# Nanobody design against UmuD

The target is the error-prone repair protein UmuD from Hydrogenophilus.

Target sequence: MYSTGFPSPAEHEWEKPLSLDRYLIAHPLATFFMRVGGDSLIAHGIHPGDILIVDRAVTPKVGDWVIAVEAGSFAVRCVERGQPLMVWGVVVGIARKLR

Starting nanobody, numbered sequentially: QVQLQESGGGLVQAGGSLRLSCAASGSDISLSYVGWYRQAPGKQRELVAAISAFGTTSYANSVKGRFTISRDNAANTVYLQMNSLKPEDTAVYYCNVKWYQVDKSPGDYWGQGTQVTVSS

Co-folded model of the target and the binder:
């Protein structure tokens, strides 16, 4: 049924639903959420309340954002050539709730 | 700080069923990786089942097809349905929650455990 000329999803050819899980999660058993509580990363576009999506099965490469272990705590770092890091996992996405 | 309370253990005949519950308080565990572990006398604690925040589950080979982990985020609770129980499933069962936050050490929270005893 058409109401105001707008098509509804039931009127289109069936397509597989898109989901953020399929888009963001290549390795579900190796992927974890990590919470951002402070504001130390605002200059890099990461805000308090953000959720980082961290994949522990991805091999880090130069330019990746990663979670590193430093002095027993998680830190967000960008991988640079010649800079050793104790990488815990690669940040593959960010989710931010605006409400 | 997360507090975890397991319940649902007890004595059951081989072939029977039990449902364990892990109720969390203090923090919402809906975004957390949750595991059920067990420890039999004289053995190391072993992972039995896990569920991710995305609902993806994994199981030890010894329990596949018999145990089911599930999550009720509205109740802040994770369950372990144990069917077709065997005497070798006898152990103390523990719930474990991973809590990860930038600039914090890895959070690793455990309950007190609930005894499961399967008689032949």
């Amino acid at each position: 049924m058409y109401s105001t000329g707008f098509p509804s999803p039931a009127e289109h050819e069936w397509e597989k639903p898109l989901s953020l899980d399929r888009y963001l999660i290549a390795h579900p058993l190796a992927t974890f959420f990590m919470r951002v509580g402070g504001d130390s990363l605002i200059a890099h576009g990461i805000h308090p309340g953000d959720i980082l999506i961290v994949d522990r099965a991805v091999t880090p490469k130069v330019g990746d954002w990663v979670i590193a272990v430093e002095a027993g705590s998680f830190a967000v770092r960008c991988v640079e050539r010649g800079q050793p890091l104790m990488v815990w996992g690669v940040v593959v996405g960010i989710a931010r709730k605006l409400r | 700080q997360v507090q975890l309370q397991e319940s649902g253990g007890g004595l059951v005949q081989a072939g029977g069923s039990l449902r364990l519950s892990c109720a969390a308080s203090g923090s919402d565990i809906s975004l957390s990786y949750v595991g059920w572990y067990r420890q039999a006398p004289g053995k190391q604690r072993e992972l039995v089942a896990a569920i991710s925040a995305f609902g993806t589950t994994s199981y030890a080979n010894s329990v596949k097809g018999r145990f089911t982990i599930s999550r009720d985020n509205a109740a802040n609770t994770v369950y372990l349905q144990m069917n077709s129980l065997k005497p070798e499933d006898t152990a103390v069962y523990y719930c474990n929650v991973k809590w990860y936050q930038v600039d914090k050490s890895p959070g690793d929270y455990w309950g007190q455990g609930t005894q499961v005893t399967v008689s032949s």

The structures and binding effects described here may be plausible, but all are computed rather than measured.

## The CDR3 contacts and their neighbours

The first design changes nanobody Phe54 to Ser, Tyr100 to Ile and Lys104 to Val, and predicted affinity is much lower. No reliable bound structure emerges. Originally, Phe54 lies against target Asp21, Ile25, Thr31 and Phe33, while Tyr100 touches target Phe32, Met34, Phe74 and Trp88. Removing both rings plausibly costs hydrophobic contact. Lys104 bonds to target Phe74 through its backbone, so its side chain's role is unclear.

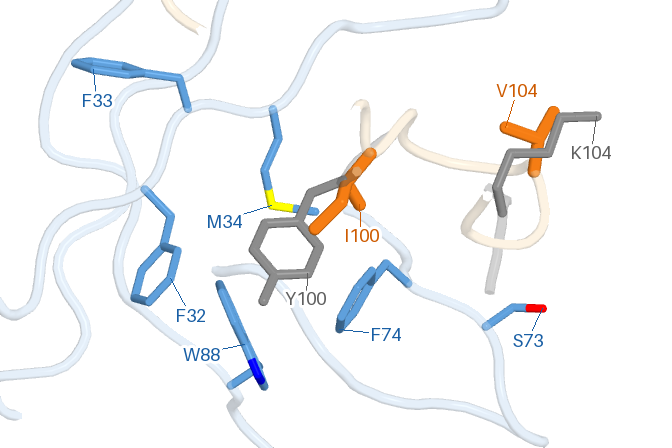
Tyr100 to Ile and Lys104 to Val near target Phe32, Phe74 and Trp88, with old side chains gray, new ones orange and target residues blue. Here and below, any dashes link polar atoms that lie close in one sampled model; only those that persist from model to model count as bonds in the text.

Combining Ser32 to Arg, Ser52 to Ala, Tyr100 to Phe and Gln101 to Gly is predicted to be severely damaging, leaving the binding geometry uncertain. Ser32 and Gln101 both contact target Arg35 beforehand. An arginine might repel that residue, and glycine offers it no side chain.

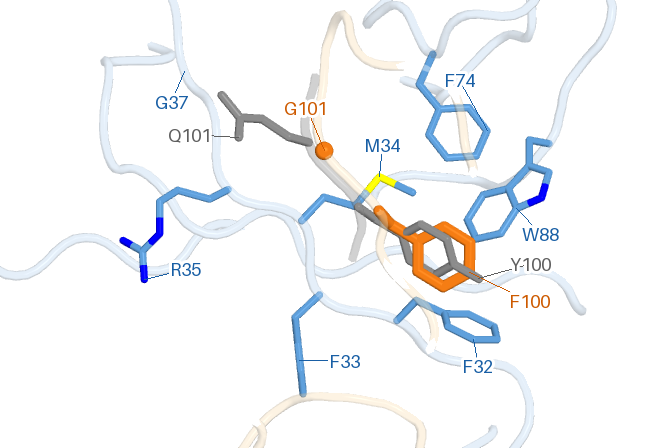
Tyr100 to Phe and Gln101 to Gly near target Met34, Arg35 and Phe74.

With Ser32 to Ala alone, predicted affinity is lower. Alanine lacks the hydroxyl that hydrogen-bonds to target Arg35, and a new bond from nanobody Ser105 to the target Gly72 backbone apparently fails to compensate.

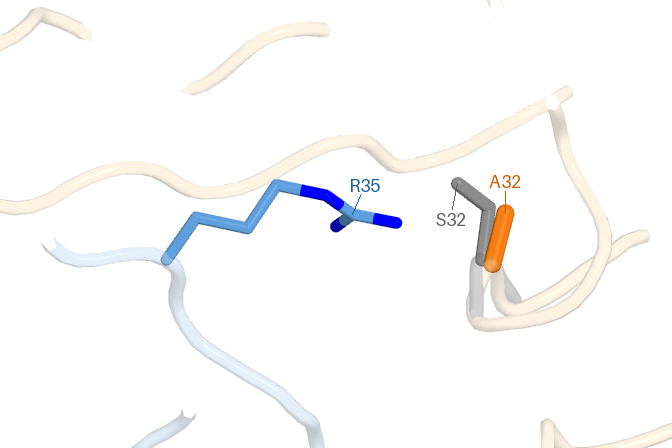
Ser32 to Ala beside target Arg35.

In CDR2, Phe54 to Leu is predicted to be tolerated. Leucine keeps target Ile25 and Phe33 and trades Asp21 and Thr31 for Pro28, while nanobody Thr56 and Ser58 each lose a contact. An aliphatic side chain seems sufficient here. The start remains the best design so far.

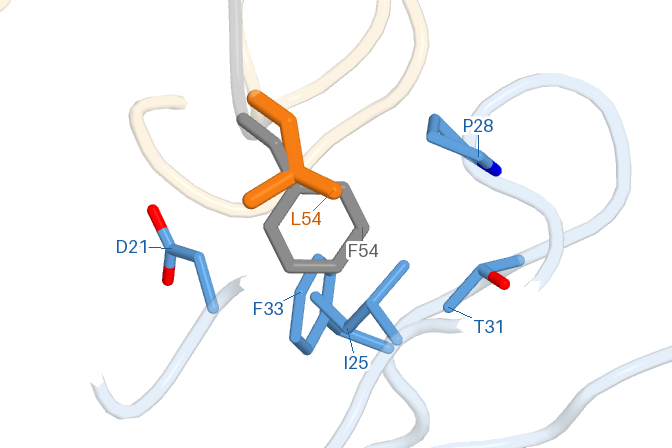
Phe54 to Leu among target Ile25, Pro28 and Phe33.

Predicted affinity falls steeply with Leu31 to Tyr, Tyr100 to Met, Gln101 to Phe and Ser105 to Thr, and no dependable complex is modelled. Tyrosine may crowd the place Leu31 occupies against target Phe33 and Ile51, while flexible methionine may be a poor substitute for the ring at 100.

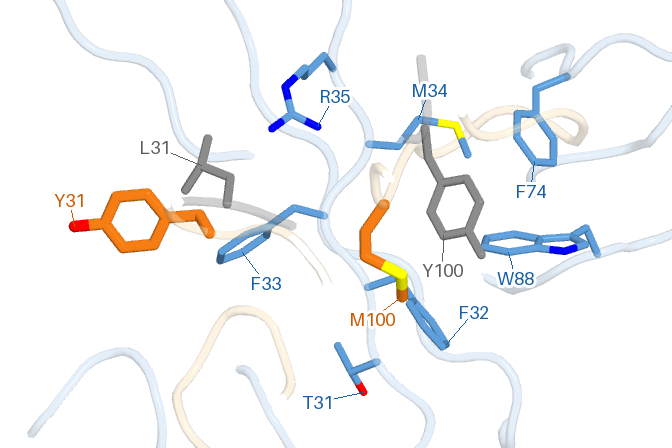
Tyr100 to Met and Leu31 to Tyr, overlaid on the earlier design's pose, near target Phe32, Phe33 and Trp88.

The combination of Ser52 to Asn, Tyr100 to Phe and Gln101 to Glu is predicted to be advantageous. Phe100 keeps all of tyrosine's contacts, including the backbone bond to target Arg35, so the hydroxyl looks dispensable. Glu101 rests against Arg35, where its negative charge may help, and Asn52 grazes target Pro28 and Leu29. The backbone of nanobody Asp28 gains a bond to Arg35, while Tyr33, Thr56 and Ser58 lose contacts. Credit cannot be divided, and all three edits enter the new best design so far.

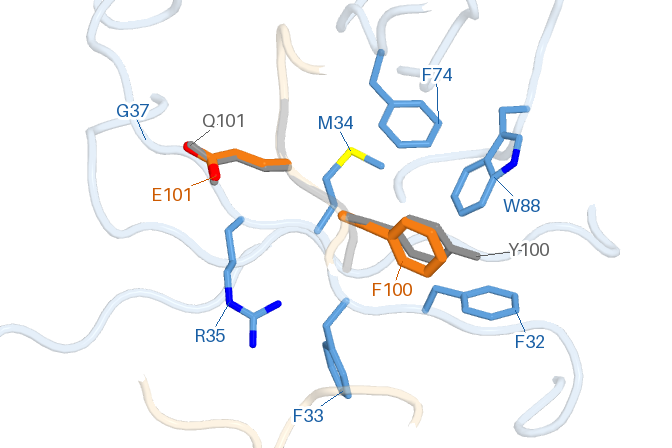
Tyr100 to Phe and Gln101 to Glu near target Phe32, Arg35 and Trp88.

## CDR2 and the surface around target Phe33

Next come Asn52 to Glu, Ala53 to Ile, Trp99 to Ala and Lys104 to Glu, for which predicted affinity is far lower. Ala53 already touches target Phe33, so isoleucine may not fit, and Trp99's contact with target Arg35 is also at stake. Without a trustworthy structure, the cause stays open.

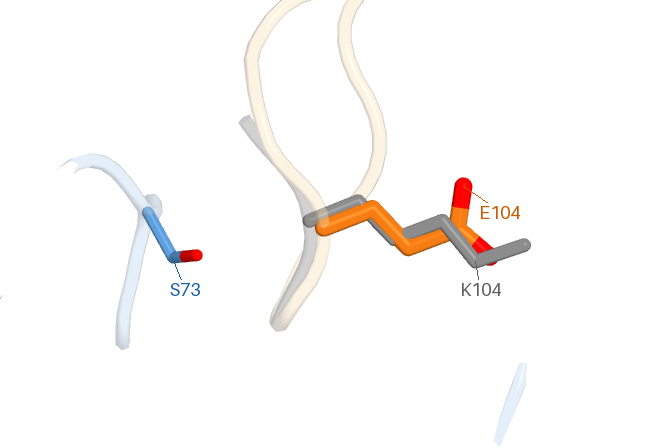
Lys104 to Glu beside target Ser73.

Phe54 to Leu, tried on this newer background, leaves predicted affinity about unchanged and is not kept. Leucine holds target Ile25, Pro28 and Phe33 but gives up Thr31, and nanobody Leu31 slips off target Phe33.

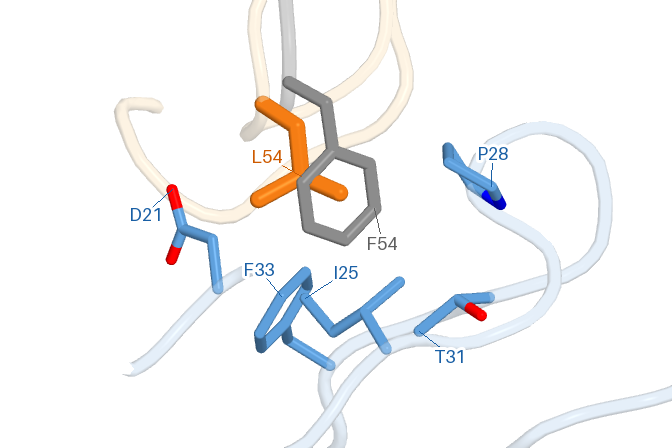
Phe54 to Leu near target Ile25, Pro28, Thr31 and Phe33.

Together, Ser32 to Trp, Phe54 to Ile and Phe100 to Ile are predicted to be very damaging, and the nanobody cannot be placed reliably. Bulky tryptophan replaces a small hydrogen-bonding partner of target Arg35, and branched isoleucine may cover the aromatic patch around 100 poorly.

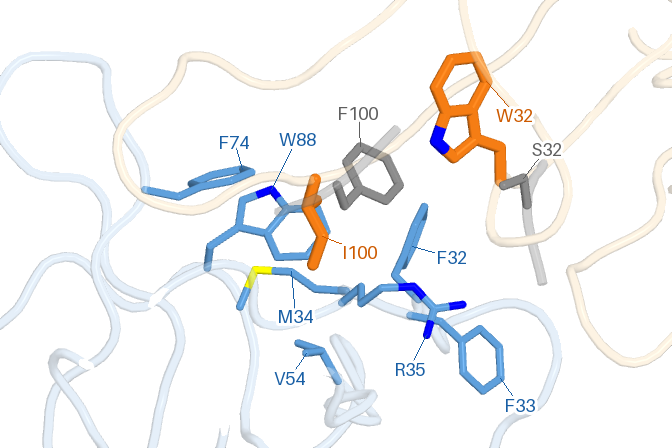
Phe100 to Ile and Ser32 to Trp near target Phe32, Arg35 and Trp88.

A design with Leu31 to Ile, Phe54 to Ile, Phe100 to Arg and Val102 to Ala has lower predicted affinity. Ile31 loses target Phe33, Ile54 loses Pro28 and Thr31, Arg100 loses Phe74, and Ala102 loses Met34 and Val76. Nanobody Asp103 shifts from target Ser40 to bond with the Gly37 and Gly38 backbones. New polar contacts apparently do not repay the lost packing.

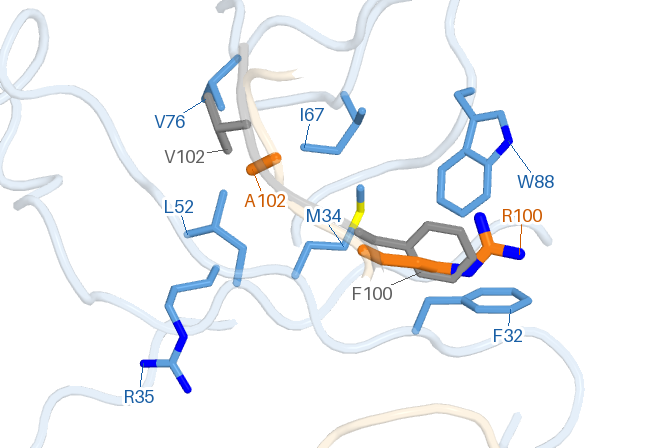
Val102 to Ala and Phe100 to Arg near target Met34, Val76 and Trp88.

By itself, Phe54 to Ser is predicted to be damaging. Serine only brushes target Ile25 and Phe33, and nanobody Ser32 loses its bond to target Arg35. Compared with leucine, this suggests that position 54 needs hydrophobic bulk, though not necessarily a ring.

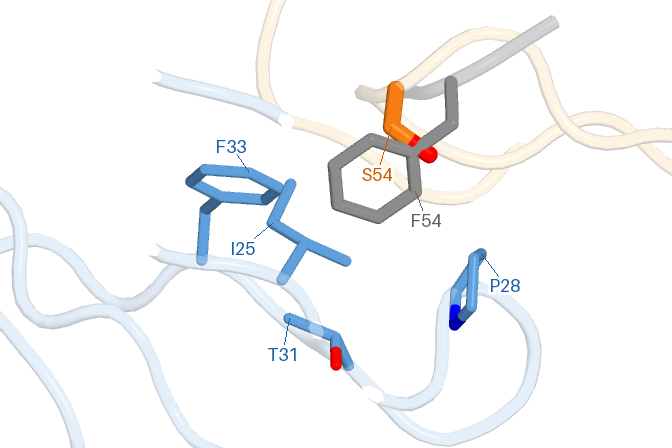
Phe54 to Ser facing target Ile25 and Phe33.

For Thr56 to Ala, Trp99 to Ser and Phe100 to Asp, predicted affinity is much lower. Ala56 scarcely reaches target Leu29, and Ser99 leaves target Arg35. Asp100 forms a salt bridge with Arg35 but abandons Phe32, Met34, Phe74 and Trp88. One charge pair is probably a poor exchange for that hydrophobic cluster.

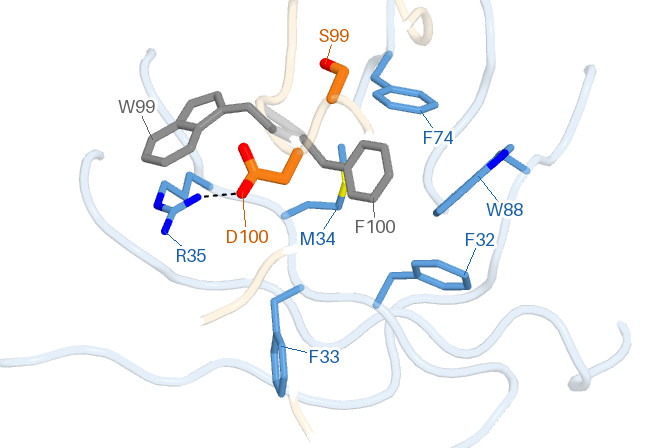
Phe100 to Asp and Trp99 to Ser near target Arg35, Phe74 and Trp88.

Predicted affinity is higher with Phe54 to Leu, Thr56 to Val, Ser58 to Asp and Trp99 to Thr. Leu54 keeps its familiar hydrophobic partners, and Val56 presents a methyl in place of a hydroxyl near target Leu29, plausibly a better match. Neither Asp58 nor Thr99 makes a lasting contact, and nanobody Asp28, Ser32 and Phe100 lose hydrogen bonds to target Arg35. The contacts therefore do not explain the gain well. All four edits carry forward in the best design so far.

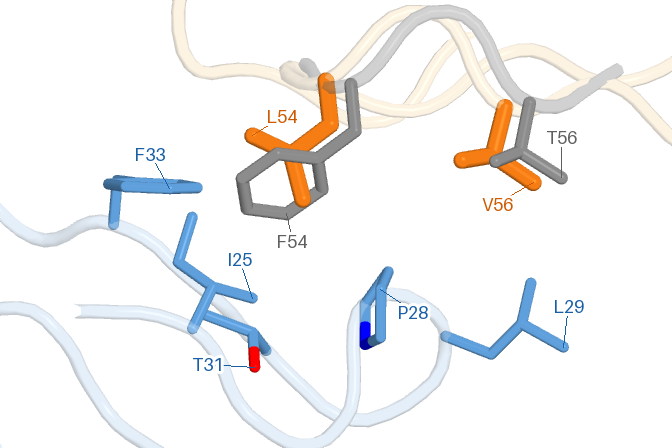
Phe54 to Leu and Thr56 to Val near target Ile25, Pro28 and Leu29.

## CDR1 and the flanks of CDR3

In CDR1, Leu31 to Ala is predicted to be damaging. Leucine spans target Phe33, Arg35 and Ile51, whereas alanine only skims the first two. Nanobody Asn52 also loses a bond to the target Pro28 backbone. Other contacts with Arg35 return, but seemingly cannot replace leucine's packing.

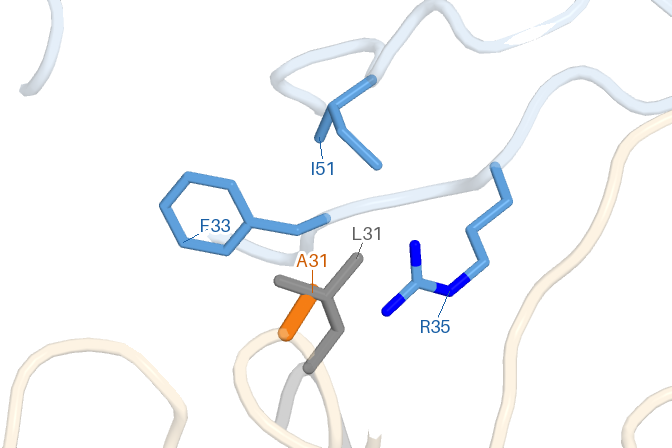
Leu31 to Ala near target Phe33, Arg35 and Ile51.

Changing Leu54 to Phe, Phe100 to Asn, Val102 to Glu and Pro106 to Arg lowers predicted affinity sharply, with no credible docking. Phe54 has served before, so suspicion falls on CDR3. Polar or charged groups replace Phe100, Val102 and Pro106, which between them cover target Met34, Phe74, Val76 and Trp88.

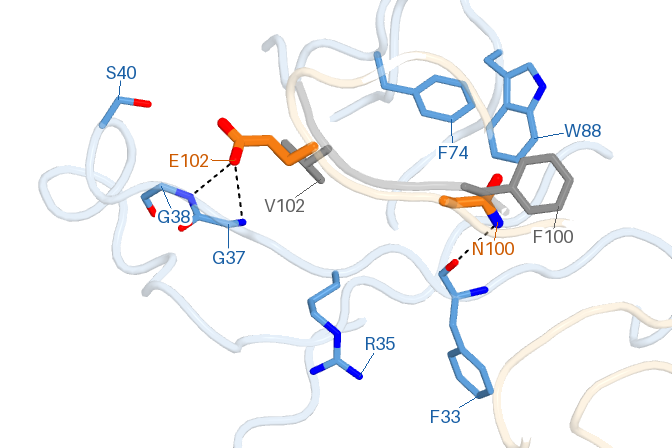
Val102 to Glu and Phe100 to Asn near target Arg35, Phe74 and Trp88.

Leu54 to Pro, Val102 to Phe and Ser105 to Tyr are predicted to be highly damaging as a set, and the bound arrangement is unresolved. Proline may distort CDR2. The rings may be too large where Val102 nestles against target Val36 and Val76 and Ser105 passes target Gly72 and Ser73.

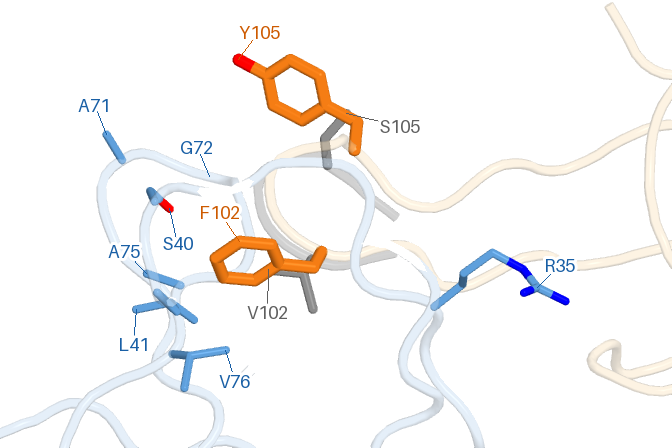
Val102 to Phe and Ser105 to Tyr near target Leu41, Gly72 and Val76.

With Leu31 to Gly, Ala53 to Tyr and Asp103 to Met, predicted affinity drops greatly and no convincing complex appears. Glycine removes even more of Leu31 than alanine does, and tyrosine may collide with target Phe33. Asp103 bonds to target Phe74 through its backbone, so methionine's effect is harder to judge.

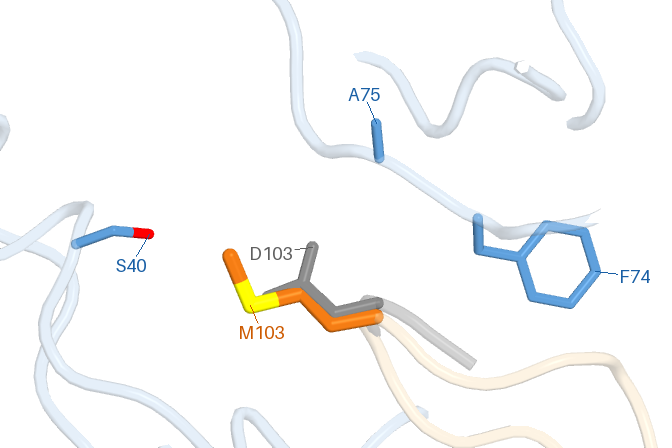
Asp103 to Met near target Ser40 and Phe74.

The edits Val56 to Ile, Glu101 to Asp, Ser105 to Ala and Asp108 to Asn are predicted to be tolerated, and are not kept. Ile56 adds target Pro28 to its contact with Leu29. Positions 101 and 105 touch the target only lightly before and after, and 108 has no persistent contact, which may explain the indifference.

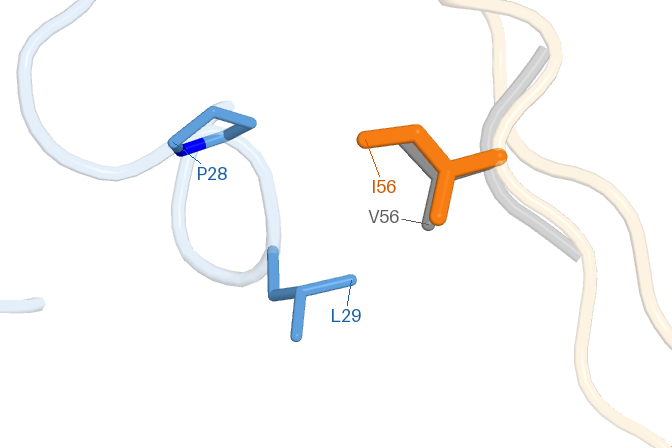
Val56 to Ile beside target Pro28 and Leu29.

Tyr33 to Pro is predicted to be advantageous and is kept. Tyr33 has no stable contact at this stage, whereas proline sits against target Phe32. Nanobody Phe100 regains its backbone bond to target Arg35, and Glu101 settles against that arginine again. Proline may both fit the aromatic surface and stiffen CDR1.

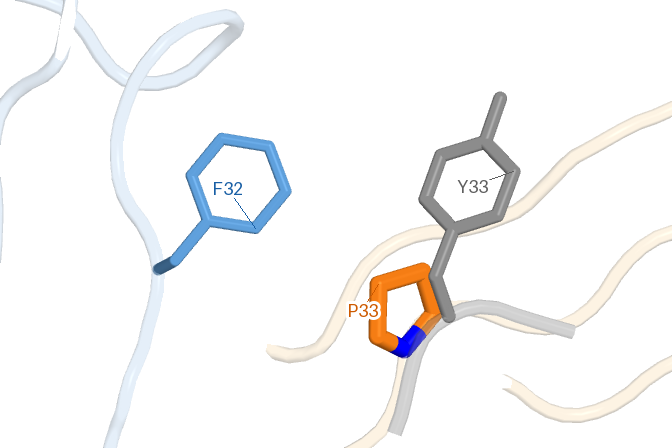
Tyr33 to Pro beside target Phe32.

## The whole interface

This last design is the best overall, with a confidently modelled interface and much higher predicted affinity than the start. It carries Pro33, Asn52, Leu54, Val56, Asp58, Thr99, Phe100 and Glu101.

Final nanobody: QVQLQESGGGLVQAGGSLRLSCAASGSDISLSPVGWYRQAPGKQRELVAAINALGVTDYANSVKGRFTISRDNAANTVYLQMNSLKPEDTAVYYCNVKTFEVDKSPGDYWGQGTQVTVSS

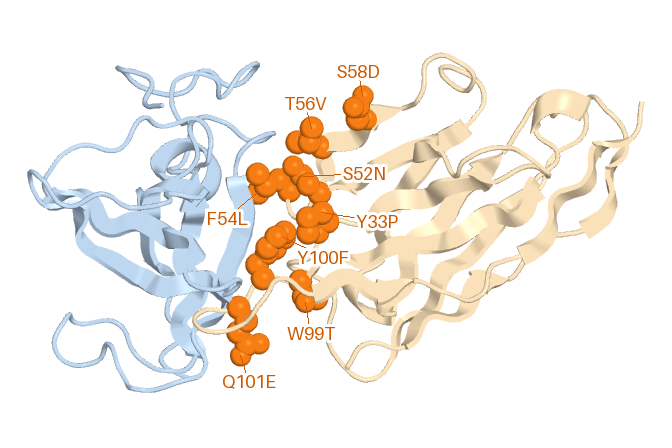
The final complex, with the target pale blue, the nanobody pale orange and side chains that differ from the start as orange spheres.

The predictions favor hydrophobic coverage of two target patches. On one, nanobody Leu31 meets target Phe33 and Ile51, a small Ala53 fits against Phe33, and Leu or Phe at 54 covers Ile25 and Pro28, with Val or Ile at 56 on Leu29. On the other, a ring at nanobody position 100 meets target Phe32, Met34, Phe74 and Trp88, supported by Pro33, Val102 and Pro106.

CDR3 backbone bonds to target Arg35 and Phe74 appear to hold the loop in register. Acidic neighbours seem to suit Arg35, which nanobody Asp28 salt-bridges and Glu101 touches.

The predictions argue most directly against shrinking Leu31 or position 54, or removing Ser32's hydroxyl while it bonds to Arg35. Less certainly, since these edits come only in combinations, they disfavor losing the ring at 100 and adding bulk at 32, 53 or 102.